# Fitting a helical minibinder to a Mycobacteriales lyase

How does a binder cover an oily surface that has polar and charged groups right beside it? This site on a lyase from Mycobacteriales mixes aromatic rings, methionines and prolines with histidine, glutamine and acidic residues. Burying nonpolar groups is generally favorable, while burying polar ones costs them their hydrogen bonds to water.

Target sequence: MSNGKDLALTHVGVLVGDQDKALEFYRDLLGLELRQDMPFPGGRWLTVGPAGQPTIEFLLETPAMVPDDAARAAAESRLNNGAAGMLIFTTESADDTFARLRDAGVEVTQEPITQPYGMRDCGFRDPWGNHLRFSQVLG

Starting 70-residue minibinder: LAVLKDPKYNKSQRQIMQVYAKAFREYLDEMKEEGKASRRIEGILSYFEYYAKGWKVDLKQLKKEVREEQ

Structure prediction before any mutation:
């Protein structure tokens, strides 16, 4: 009987309002790699992922892609009220990442702070209200 | 693939079949080359099976036709 130790995460949904704008943000600005981009009901099957993690893909999905009517309406409501996704990345430099994204005009939620537990992190929102955090492990 | 021309399927259903076929070919290639499929391609197929159910697509004939391309 499985005890869950054999699980591997492969895909995480990220709710976005416009898939072309999502590529501009997640691939072109943030630096994630495009993995798949294929026609799909309600839009495109559009995935990106970090170069160092080839097994992890973020599906940049819109509510129109959800087949169930009630679930689609709920996704539309979440998108209209702030998508509220949470993505946490590590980085070699929180300050360099912060400066690059701030200079590109990304909405800042937290300037870099050195935490008492040995992390230096900062925070942003994507255009739809998904939270992004970037954490540097200190020494 | 003859199933893609079946008039009982609409455009959305054919789009699901096309993405599934592409992923299933990758699955079969990995099985030939490495003896097993990666968790990545297994996850993609699982996702596409979820959408196929939601859009009322039976994947059995599609999978058969893709295997026969080999």
């Amino acid at each position: 009987m499985s005890n869950g130790k054999d699980l591997a995460l492969t895909h995480v949904g990220v709710l976005v309002g416009d898939q072309d704008k999502a590529l501009e943000f997640y691939r072109d600005l943030l630096g994630l790699e495009l993995r798949q981009d294929m026609p799909f009901p309600g839009g495109r099957w559009l995935t990106v992922g970090p170069a160092g993690q080839p097994t992890i893909e973020f599906l940049l999905e819109t509510p129109a892609m959800v087949p169930d009517d009630a679930a689609r309406a709920a996704a539309e409501s979440r998108l209209n009220n702030g998508a509220a996704g949470m993505l946490i990345f590590t980085t070699e430099s929180a300050d360099d990442t912060f400066a690059r994204l701030r200079d590109a005009g990304v909405e800042v939620t937290q300037e870099p702070i050195t935490q008492p537990y040995g992390m230096r992190d900062c925070g942003f929102r994507d255009p739809w209200g998904n939270h992004l955090r970037f954490s540097q492990v200190l020494g | 693939l003859a199933v893609l021309k079946d008039p009982k399927y609409n455009k959305s259903q054919r789009q699901i079949m096309q993405v599934y076929a592409k992923a299933f070919r990758e699955y079969l290639d990995e099985m030939k080359e490495e003896g097993k499929a990666s968790r990545r391609i297994e996850g993609i197929l699982s996702y596409f099976e979820y959408y196929a159910k939601g859009w009322k697509v039976d994947l059995k004939q599609l999978k058969k036709e893709v295997r026969e391309e080999q």

All structures and binding outcomes here are computed predictions, not experimental measurements. The binder meets the target with two helices, and each variant changes the best design so far.

## 1. Position 44

Consider I to E at position 44. Does it raise, lower or preserve predicted binding? It raises it greatly, and the change is kept.

In the binder's second helix, isoleucine rests against target H11, whereas glutamate sits near target E57, a like charge that cannot explain the gain. Elsewhere, binder Y47 reaches target L59 and binder Y51 hydrogen-bonds to target E61, which may outweigh some lost packing on target P41 and M38.

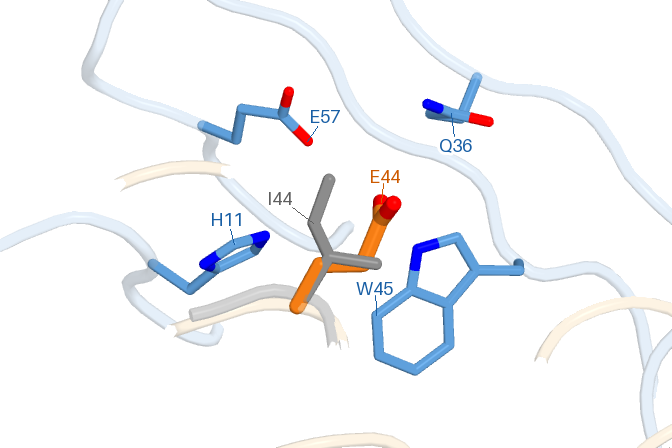
I to E at position 44 near target H11, Q36, W45 and E57, with the old side chain gray, the new one orange and target residues blue. Dashes in these pictures mark polar contacts in a single prediction; the text counts only contacts that most of the models share.

## 2. Positions 15 and 40

Is the variant with Q to H at position 15 and R to S at position 40 a stronger binder than the best design so far? No, it is predicted to be far weaker.

It cannot be placed reliably on the target. The glutamine lies against target P39 and F40, and the arginine forms a salt bridge with target E57. Losing that charge pair is a plausible cause, though either change could be responsible.

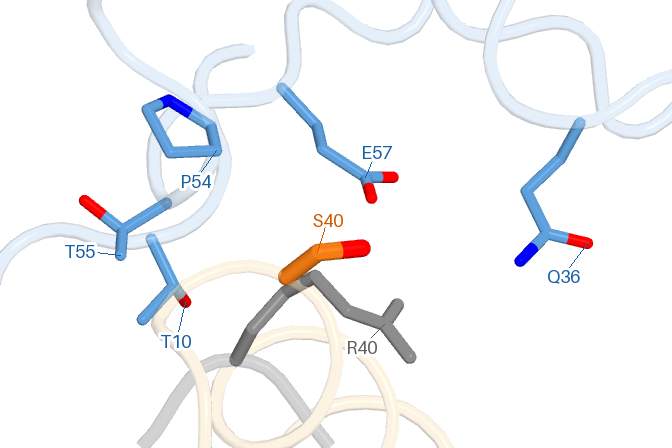
R to S at position 40, overlaid on the earlier pose, near target T55 and E57.

## 3. Position 15

Is binding better after Q to M at position 15, or not? It is predicted to be worse.

Methionine keeps this first-helix position against target P39 and F40 and adds P41, so the contacts do not explain the decline.

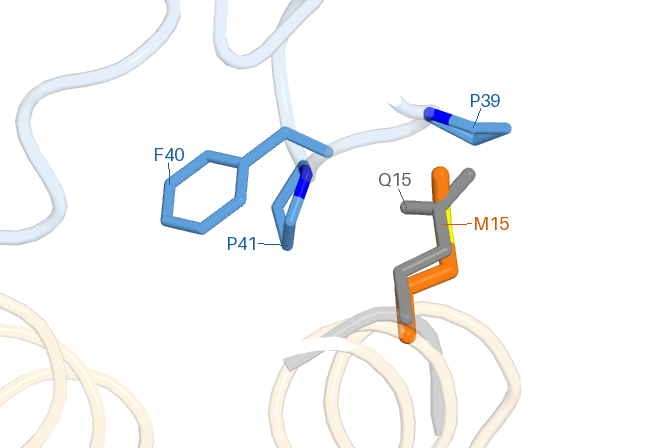
Q to M at position 15, beside target P39, F40 and P41.

## 4. Positions 16 and 47

True or false: with I to E at position 16 and Y to G at position 47, binding falls below that of the best design so far. True, it is expected to fall far below.

No dependable bound arrangement emerges. One change puts a charge where isoleucine covers target F40 and P41, and the other removes a ring that touches target H11, W45 and L59. Either could spoil the nonpolar fit.

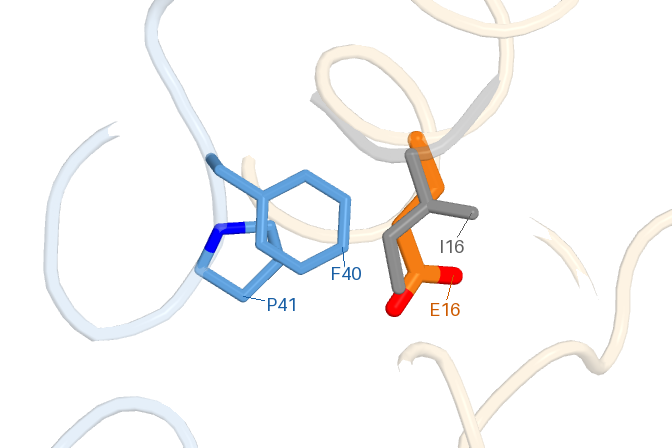
I to E at position 16, beside target F40 and P41.

## 5. Positions 16 and 47

Are I to L at position 16 and Y to L at position 47 likely to harm binding? No, the pair is predicted to help, and both are carried forward.

Binder L16 still covers target F40 and P41, while binder L47 keeps target H11 and W45 but gives up L59. Binder W55 gains packing and a backbone hydrogen bond with target M65, and binder Q15 leaves target F40. Both sites stay hydrophobic, but neither leucine can be credited alone.

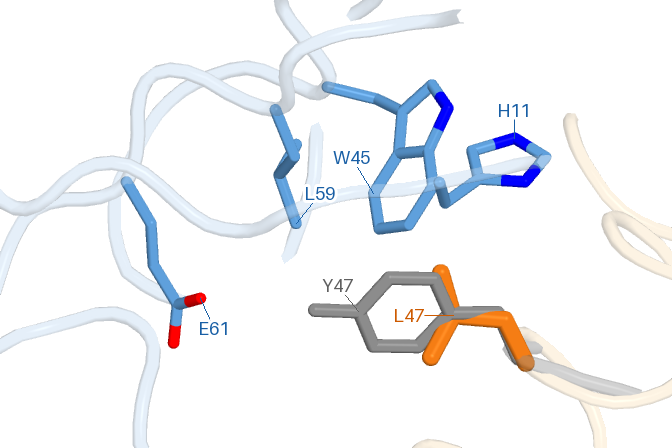
Y to L at position 47, among target H11, W45, L59 and E61.

## 6. Positions 44 and 55

Consider E to T at position 44 with W to Y at position 55. Do they raise, lower or preserve binding? They lower it, as modelled.

The glutamate by now hydrogen-bonds to target Q36, and threonine bonds to target H11 instead. Tyrosine keeps tryptophan's bond to the backbone of target M65 but no longer packs against that residue. The switched partner or the smaller ring could be the cost.

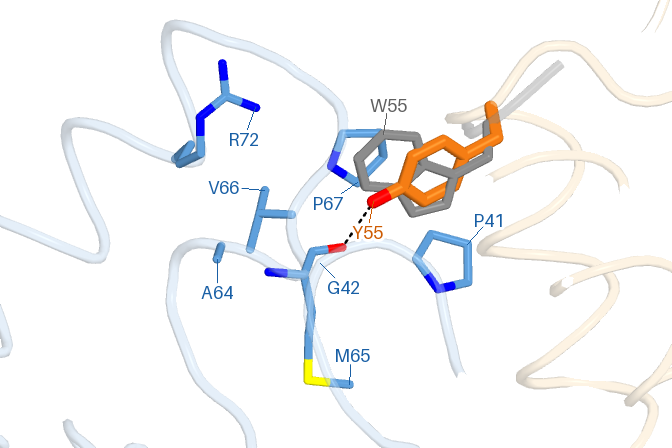
W to Y at position 55, near target P41, M65 and P67.

## 7. Position 48

Does F to L at position 48 make a stronger binder than the best design so far? Yes, it is predicted to be stronger, and the leucine stays.

Both side chains nestle against target F40 and W45. With leucine, binder V19 also reaches target W45 and binder R40 meets target T55, suggesting that a smaller group lets the helices settle more snugly.

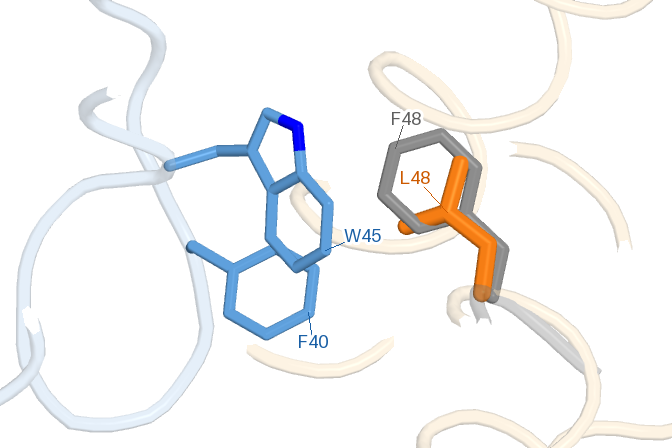
F to L at position 48, beside target F40 and W45.

## 8. Position 16

Is predicted binding better after L to F at position 16, or not? No, it is worse.

The ring touches target F40 and P41, as leucine does. However, binder W55 loses its hydrogen bond to target M65, and binder E44 trades a bond with target W45 for one with H11, close to the negative E57. Extra bulk may disturb the fit at a distance.

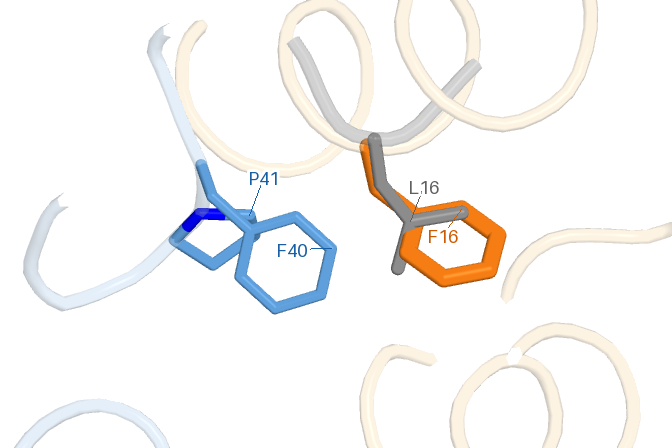
L to F at position 16, beside target F40 and P41.

## 9. Positions 12 and 15

True or false: S to F at position 12 with Q to V at position 15 weakens binding. True, the variant is computed to bind less well.

Phenylalanine meets target P41 just as serine does, and valine adds target F40 and P41 to glutamine's contact with P39. These contacts offer no clear reason for the loss.

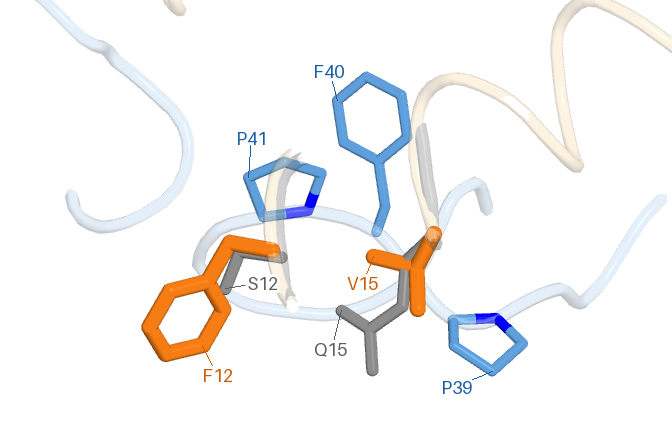
S to F at position 12 and Q to V at position 15, along target P39, F40 and P41.

## 10. Position 39

Is R to K at position 39 likely to be harmful? No, it is predicted to be about neutral, and arginine is retained.

Lysine keeps the positive charge and the contact with target A8 but drops the hydrogen bond to the backbone of target D6. That bond apparently contributes little.

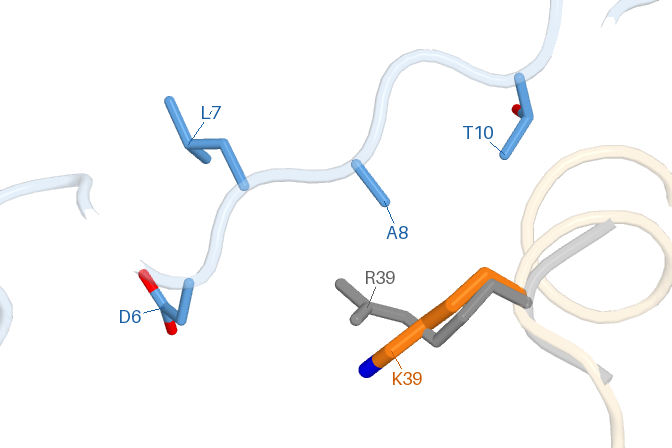
R to K at position 39, near target D6, L7, A8 and T10.

## 11. Positions 12 and 55

Consider S to K at position 12 with W to Y at position 55. Does predicted binding rise, fall or hold? It falls sharply.

Serine touches target P41, and tryptophan spans target P41, M65 and P67, but neither replacement holds a stable contact. The binder shifts, and its E44 loses the hydrogen bond to target W45. Together the changes seem to loosen the hold around these prolines.

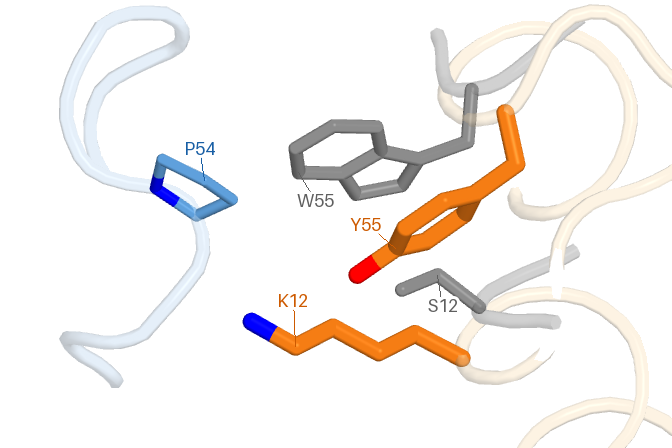
S to K at position 12 and W to Y at position 55, with target P54 and the old binder overlaid on the new pose.

## 12. Positions 39 and 44

Is the variant with R to Y at position 39 and E to Y at position 44 a stronger binder? No, it is expected to be weaker.

Binder Y39 only grazes target D6, losing arginine's hydrogen bond and its contact with target A8. Binder Y44 leans on target H11 and W45, keeping glutamate's bond to W45 but not to Q36, which binder K22 takes up. The salt bridge from binder R40 to target E57 also breaks, which may contribute.

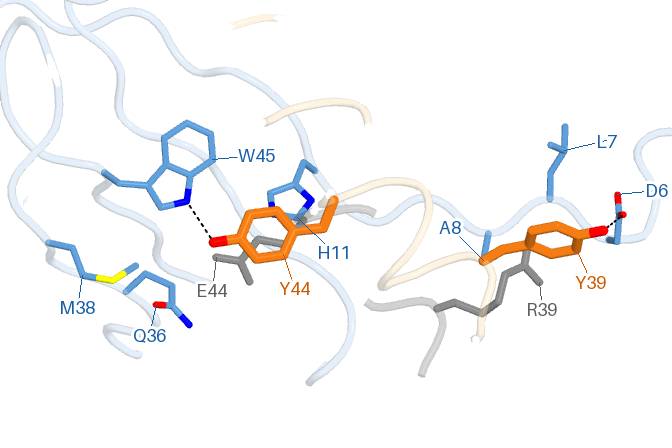
R to Y at position 39 and E to Y at position 44, near target D6, H11, Q36 and W45.

## 13. Position 18

Is binding better after Q to M at position 18, or not? It is essentially unchanged in the prediction, so glutamine stays.

Either side chain merely brushes target M38, probably too lightly for its chemistry to matter.

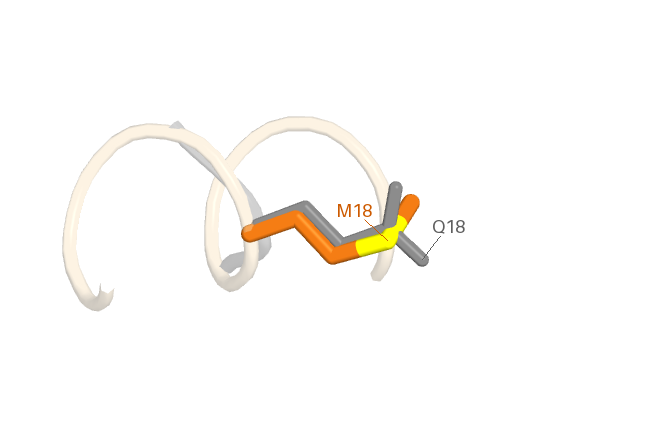
Q to M at position 18, with no target residue near enough to draw.

## 14. Positions 39 and 48

True or false: with R to M at position 39 and L to H at position 48, the variant no longer matches the best design so far. True, its predicted binding is far poorer.

No convincing complex forms. Methionine cannot supply arginine's hydrogen bond to target D6, and histidine brings polar atoms to leucine's place against target F40 and W45. Since lysine manages without that bond, histidine is the likelier cause, but the lost charge could matter too.

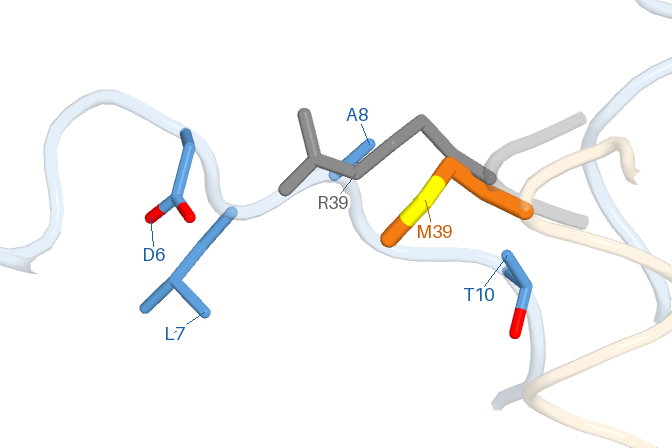
R to M at position 39, near target D6, L7, A8 and T10.

## 15. Position 44

Is E to I at position 44 likely to harm binding? Yes, restoring the starting residue is predicted to be very harmful.

Isoleucine touches target H11 but cannot make glutamate's hydrogen bonds to target Q36 and W45, and binder R40 loses contact with target T55. This spot appears to favor a hydrogen-bond acceptor.

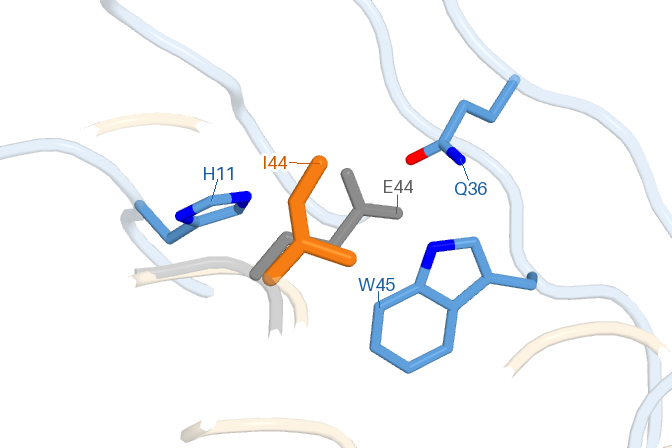
E to I at position 44, beside target H11, Q36 and W45.

## 16. Position 44

Consider E to Y at position 44 alone. Does it raise, lower or preserve modelled binding? It lowers it greatly.

Tyrosine lies against target M38 and P39 and bonds to the P39 backbone, giving up the bonds to Q36 and W45. Binder R40 also loses packing against target T55 and E57. The ring may be too bulky to fill glutamate's role.

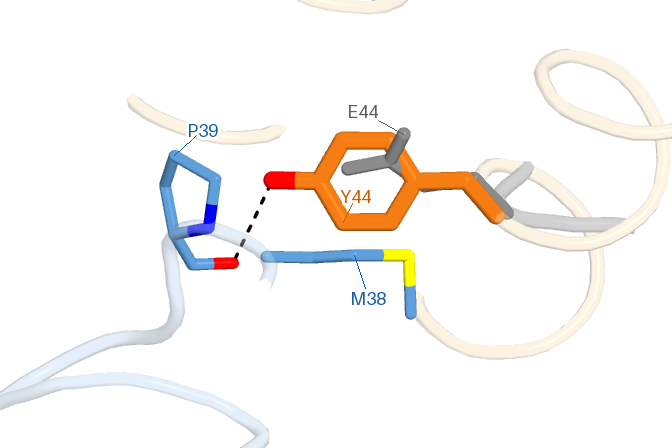
E to Y at position 44, near target M38 and P39, with the old binder overlaid on the new pose.

## 17. Position 55

Does W to L at position 55 give a stronger binder than the best design so far? No, a weaker one is predicted.

Leucine keeps only target P41, losing M65, P67 and the backbone hydrogen bond. Tryptophan's broad ring and its NH donor probably both help here.

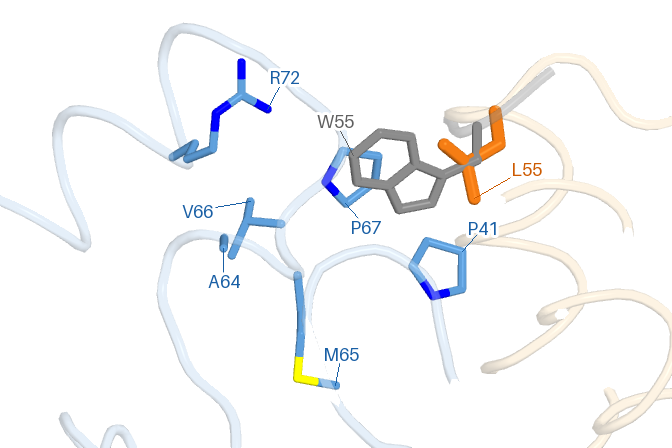
W to L at position 55, near target P41, M65 and P67.

## 18. Position 19

Is binding better after V to F at position 19, or not? It is computed to be far worse.

Phenylalanine keeps valine's contacts with target M38, F40 and W45 and extends to Q36. Binder E44 then loses its bond to target W45 and sits near target E57, suggesting that the ring crowds this polar site.

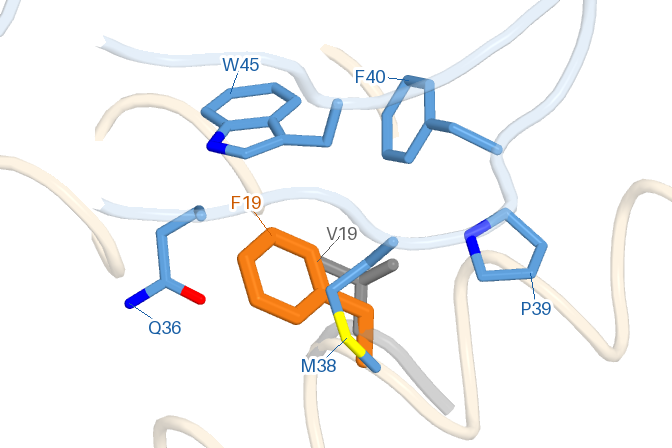
V to F at position 19, among target Q36, M38, F40 and W45.

## What does this target want from a binder?

The best design overall is variant 7, predicted to bind far better than the start. It carries I to L at position 16, I to E at position 44, Y to L at position 47 and F to L at position 48.

Its sequence: LAVLKDPKYNKSQRQLMQVYAKAFREYLDEMKEEGKASRRIEGELSLLEYYAKGWKVDLKQLKKEVREEQ

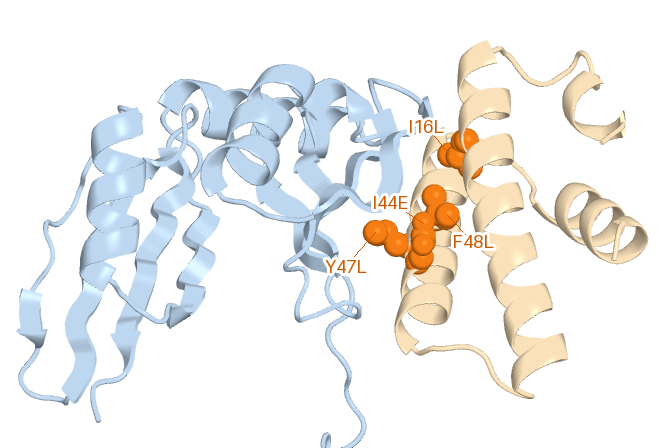
The final complex, with the target pale blue, the binder pale orange and side chains that differ from the start as orange spheres.

The predictions favor modest aliphatic side chains over the target's F40 and W45 patch: leucine at binder positions 16, 47 and 48, and valine at 19. They favor tryptophan at 55 to span target P41, M65 and P67. Binder Y51, never varied, adds packing and a hydrogen bond to target E61.

Among polar residues, they strongly favor glutamate at 44, bonded to target Q36 and W45, and prefer glutamine to methionine at 15. The salt bridge from binder R40 to target E57 looks worth keeping, though no variant isolates it. Position 39 tolerates lysine, and 18 tolerates methionine.

The predictions argue against phenylalanine at 16, 19 or 48, isoleucine or tyrosine at 44, and a smaller side chain at 55. Less directly, the paired changes warn against charged or polar groups at 16 and 48, where the binder covers the target's aromatic rings.